A tryptophan in a loop, between a helical stretch and a strand, marks the binding site on this target, a bacterial stress responsive alpha-beta barrel. Every structure and binding effect here is computed, not measured.

Target: MHSNTHKLLHMVYFWLKEEHTEHDKAQLIEGLQGLADIDLIKAIHIGVPASTLERDVIDSSYQVSLVLQFDNTEDQDAYQIHPTHLAFVDKCKHLWQRVKVCDSISAL

Starting binder, 76 residues: MSEEEEEEAKELREEIKKVLEEMIKITEDEKMREQLEYAMRLIEDMDDVDYLKAWLPALRRILRRLKKKKKKKEKS

Predicted complex (target, then binder):
Amino acid sequence: MHSNTHKLLHMVYFWLKEEHTEHDKAQLIEGLQGLADIDLIKAIHIGVPASTLERDVIDSSYQVSLVLQFDNTEDQDAYQIHPTHLAFVDKCKHLWQRVKVCDSISAL
Amino acid sequence: MSEEEEEEAKELREEIKKVLEEMIKITEDEKMREQLEYAMRLIEDMDDVDYLKAWLPALRRILRRLKKKKKKKEKS
């Protein structure tokens, strides 16, 4: 497999602080929407836990999710130091208490 | 934040700072240098250990690419 021909998914799950409000959640979502202006990002999905069948294997404890698609690892690395991303972190990092990141490359 | 998490974050911030400082020193791209200097200021008060752990490998990959570019340019 060649990394240049396979997409990378940058998947992030945010747990907000225990005392958070709906306003805090909206602020995070608004901040995430601003990331769409970064031309390295080929696709963006901002979500909340879905109302699907309750199963032990489903972790719905996060408040907000973000999935970004990049063309390769180089673009994902560049995104990490992109000024728009840094500004998002600076503005919004006080809102969350935990972040989980999963980076995956296309297997096919 | 626990005392153990606070100490781990401090250690991670110091490692990230070292990588950023080296990147700032060797990059010839002024726009990149400005971005890295902004990153330096941002990291000084970052407390999220999981974020710091995710960030450090990405920075090290960028640094390796910069060193590779500099070595290739020195041979030409």

Each step mutates the template, the best binder so far.

## Step 1: A58->S

Problem: Does A58->S leave less predicted affinity than the template has?

Solution: No, far more, and it is kept. In binder helix 3, alanine only grazes target D77 and Q80. Serine packs against both and hydrogen-bonds to target Q76 and D77, suggesting that a small hydroxyl suits this polar patch.

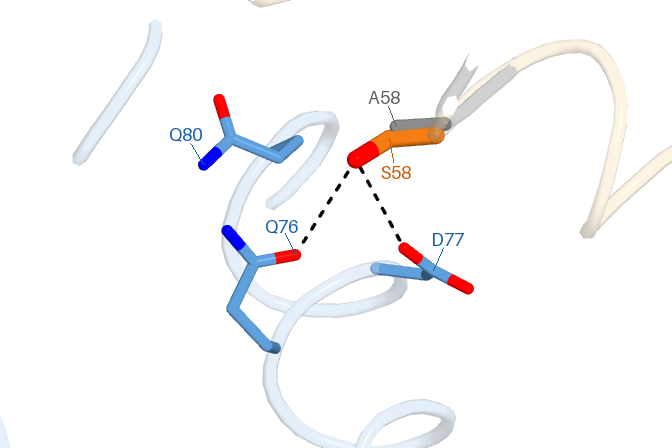
A58->S beside target Q76, D77 and Q80, with the old side chain gray, the new one orange and target residues blue. Each close-up shows one of several predicted models, with close polar atoms joined by dashes; some don't hold up in repeat predictions, and the text doesn't count them.

## Step 2: Y51->W

Problem: Explain briefly how Y51->W changes predicted binding.

Solution: It boosts binding and joins the template. The helix 3 tyrosine rests on target V89; tryptophan also reaches target W96. Its larger ring probably covers more nonpolar surface.

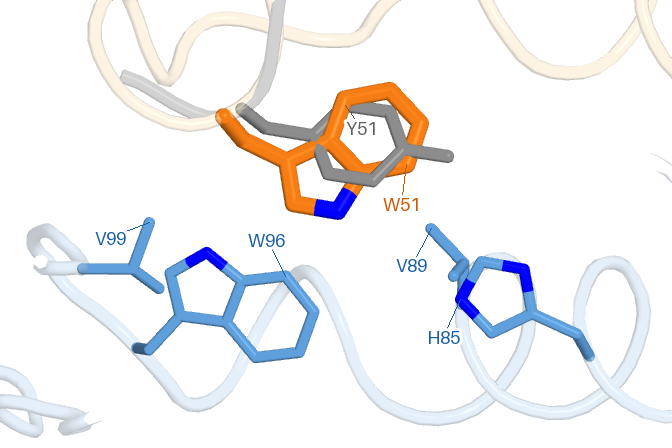
Y51->W with target H85, V89, W96 and V99.

## Step 3: W51->M

Problem: Is W51->M likely to reinforce the modelled interaction?

Solution: No, it likely undermines it, so tryptophan stays. Methionine keeps target V89 but, like tyrosine, misses target W96, supporting the idea that a broad ring is useful here.

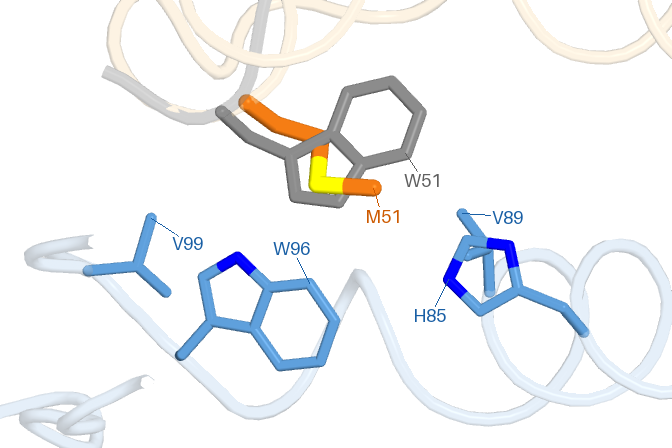
W51->M with target H85, V89, W96 and V99.

## Step 4: D50->G

Problem: Can D50->G be regarded as beneficial for predicted binding?

Solution: No, it is inconsequential and is not kept. The helix 3 aspartate packs against target V99, which glycine hardly reaches. That packing apparently contributes little.

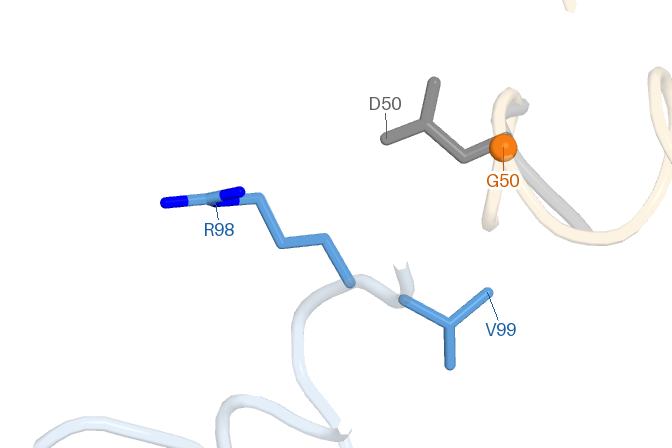
D50->G near target R98 and V99.

## Step 5: S58->D

Problem: What would you expect S58->D to do to binding strength?

Solution: Probably weaken it greatly, so serine stays. The hydrogen bonds to target Q76 and D77 vanish, and aspartate merely brushes target Q80. Repulsion from the equally negative D77 is a plausible cause.

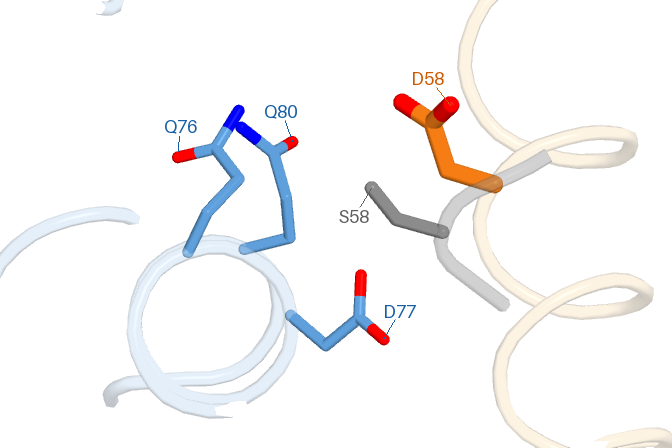
S58->D beside target Q76, D77 and Q80.

## Step 6: L36->I + R61->L

Problem: Does L36->I + R61->L retain less predicted affinity than the template?

Solution: Yes, far less, and the pair is dropped. In the template, helix 2's L36 contacts target I81, while helix 3's R61 lies against target T73 and forms a salt bridge with target D77. The variant cannot be placed reliably. Leucine cannot form that bridge, but this step does not separate the mutations.

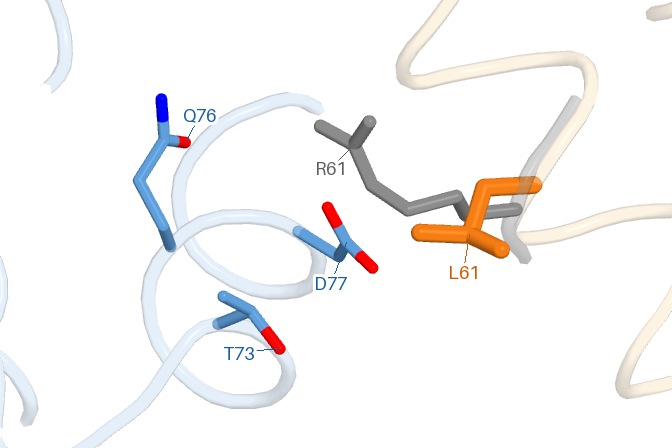
R61->L near target T73, Q76 and D77.

## Step 7: E21->N

Problem: How does E21->N change predicted binding?

Solution: It leaves binding about as is and is not adopted. Neither residue at this helix 1 position makes lasting contact with the target.

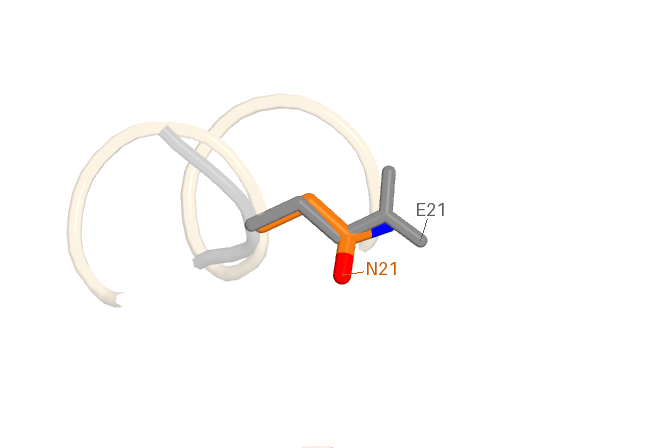
E21->N, with no target residue close enough to draw.

## Step 8: L36->A

Problem: Is the modelled interaction reinforced by L36->A?

Solution: No, it is left much as is, and leucine stays. Alanine gives up the contact with target I81, which therefore seems dispensable. This casts suspicion on R61->L in step 6, although isoleucine remains untested alone.

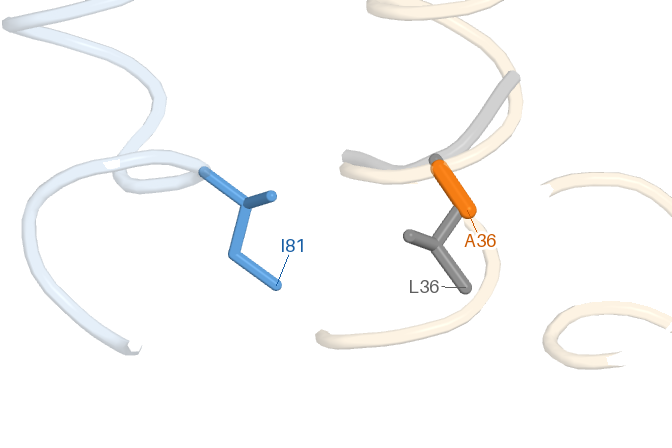
L36->A beside target I81.

## Step 9: Y38->K + D45->P

Problem: Does Y38->K + D45->P benefit predicted engagement of the target?

Solution: No, it is highly detrimental and is discarded. In helix 2, Y38 packs on target L86, A87 and D90 and hydrogen-bonds to D90; lysine only skims target P83. Proline removes D45's salt bridge with target K93 and may distort the helix. Either mutation could be responsible.

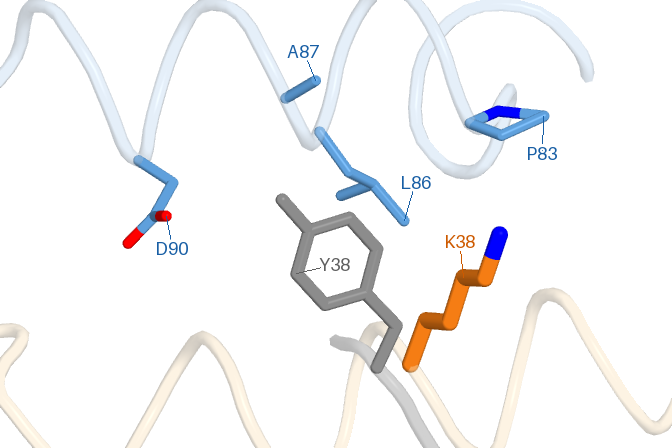
Y38->K with target P83, L86, A87 and D90.

## Step 10: A54->Y

Problem: What effect on binding would you expect from A54->Y?

Solution: Probably a large weakening, so alanine stays. Both residues touch target V101 from helix 3, and tyrosine adds packing and a hydrogen bond to target Q80. However, binder Q35, A39 and D45 lose contacts with target I81, L86 and K93, respectively. The bulky ring may lever helix 2 out of position.

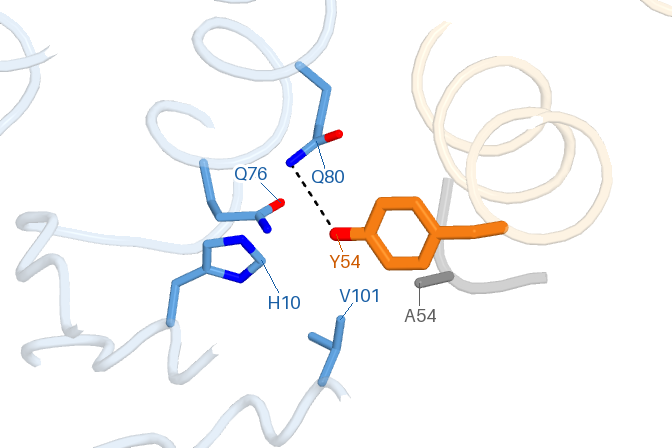
A54->Y among target H10, Q76, Q80 and V101.

## Step 11: R61->Y

Problem: Does the R61->Y variant hold less predicted affinity than the template?

Solution: Yes, far less, and arginine stays. As in step 6, no dependable bound structure emerges. Both variants remove the positive charge facing target D77, suggesting that this salt bridge anchors the binder.

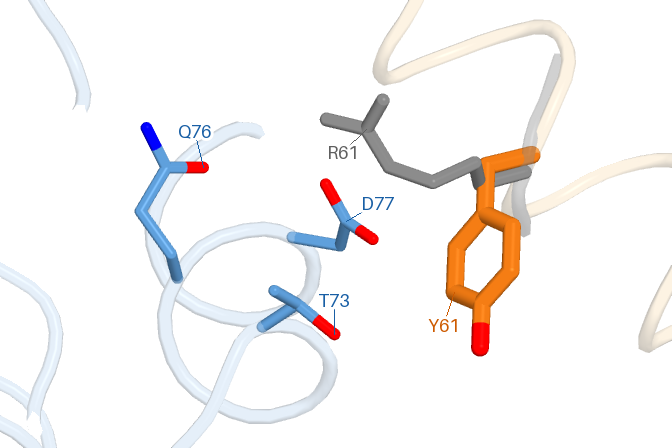
R61->Y near target T73, Q76 and D77.

## Step 12: D45->E + M46->D

Problem: Explain how D45->E + M46->D alters predicted binding.

Solution: It erodes binding severely and is not kept. E45 loses the salt bridge to target K93, which passes to D46 in the binder's loop, where methionine had packed on that lysine. Binder Y38 also loses its hydrogen bond to target D90. Relocating the bridge may shift the pose, but neither mutation is isolated.

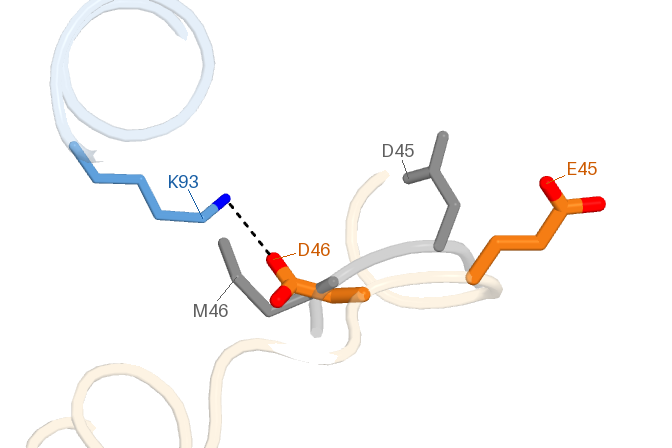
D45->E + M46->D near target K93, with the old binder laid onto the new pose.

## Step 13: D48->N

Problem: Is D48->N likely to reinforce the modelled interaction?

Solution: No, it likely changes little, so aspartate stays. This loop residue hydrogen-bonds to target W96 and packs on it and target R98. Asparagine still touches W96 but bonds to the backbone of target Q97, so the charge appears optional.

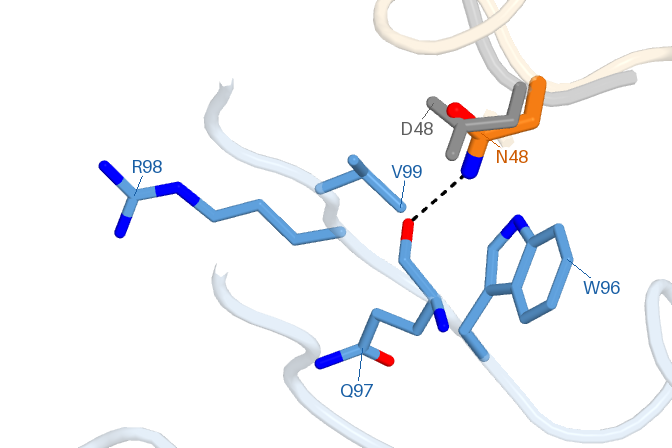
D48->N beside target W96, Q97, R98 and V99.

## Step 14: Q35->G + Y38->R

Problem: Can Q35->G + Y38->R be considered beneficial for predicted binding?

Solution: No, it is strongly detrimental and is dropped. Helix 2's Q35 hydrogen-bonds to the backbone of target I81 and packs on target P83; glycine loses the bond, scarcely makes contact and may loosen the helix. Arginine packs on target P83, L86 and A87 but lacks tyrosine's bond to target D90. This step alone cannot assign blame.

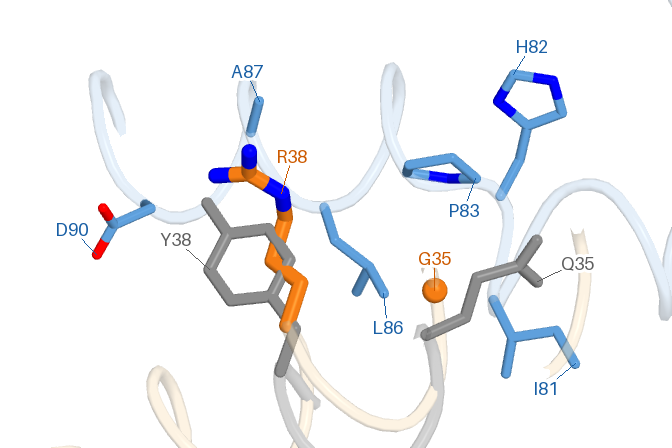
Q35->G + Y38->R with target I81, P83, L86, A87 and D90.

## Step 15: D48->F

Problem: What do you expect D48->F to do to binding strength?

Solution: Probably weaken it sharply, so the template stands. Phenylalanine lies against target W96 and Q97 without hydrogen bonding. Since aspartate and asparagine both work, this position seems to need a small polar group.

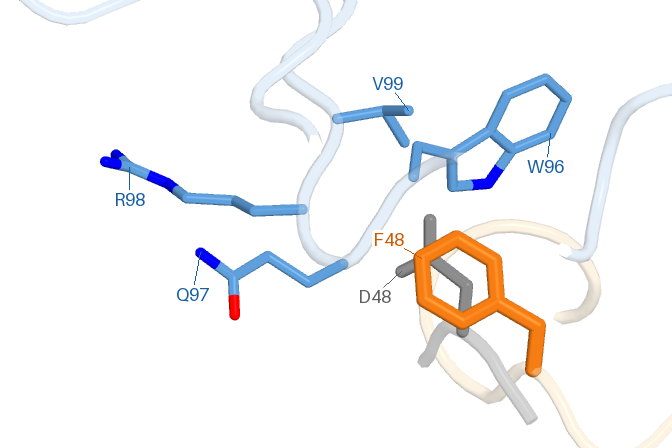
D48->F beside target W96, Q97, R98 and V99.

## Step 16: Y38->R

Problem: Does Y38->R alone retain less predicted affinity than the template?

Solution: No, about the same, and it is not adopted. Arginine preserves packing on target L86 and A87 while losing the bond to target D90. Step 14's decline therefore points to Q35->G, alone or in combination.

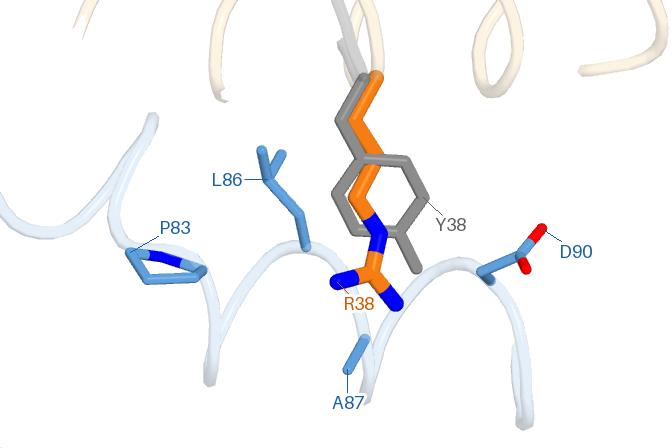
Y38->R with target P83, L86, A87 and D90.

## Step 17: Y38->H + D50->S

Problem: How does Y38->H + D50->S change predicted binding?

Solution: It boosts binding, and both mutations are kept. Histidine gives up target A87 but keeps the packing on target L86 and the hydrogen bond to target D90. Serine still packs on target V99 and adds a bond to its backbone. That bond may help, though D50 forms one in steps 3 and 13 without a net gain, and neither mutation is tested alone.

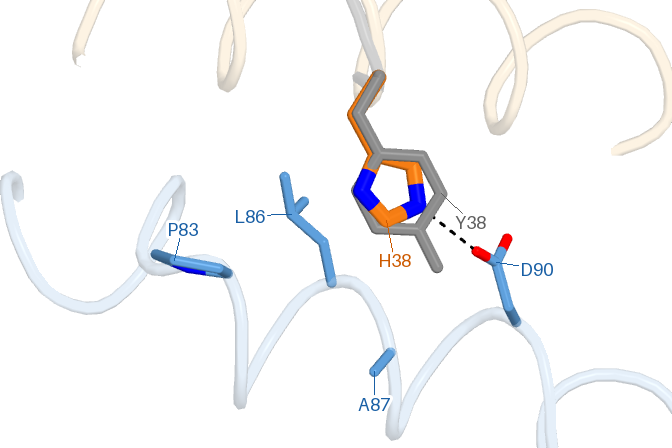
Y38->H with target P83, L86, A87 and D90.

## What the target wants

The best design carries Y38->H + D50->S + Y51->W + A58->S. It has a confidently modelled interface and is predicted to bind far better than the start.

Final binder: MSEEEEEEAKELREEIKKVLEEMIKITEDEKMREQLEHAMRLIEDMDDVSWLKAWLPSLRRILRRLKKKKKKKEKS

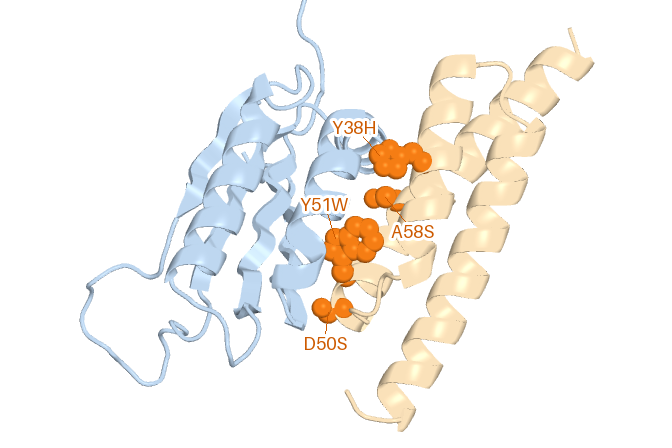
The final complex, target pale blue and binder pale orange, with side chains that differ from the start as orange spheres.

Around target D77, the predictions favor a small hydrogen-bond donor at binder position 58 and arginine at 61, with binder R65 also bridging to D77. Across target V89 and W96, they favor tryptophan at binder 51, alongside a small polar residue at 48. Binder 54, facing target V101, appears to need to stay small.

Along binder helix 2 and the following loop, they favor keeping Q35 against the backbone of target I81, and D45 and M46 against target K93, though this evidence comes from paired mutations. Histidine at binder 38 and serine at 50 are favored together, while positions 21 and 36 tolerate the single mutations tried.

The predictions argue against a negative charge at binder 58, loss of the arginine at 61, large aromatic rings at 48 or 54 and, less certainly, glycine at 35 or proline at 45.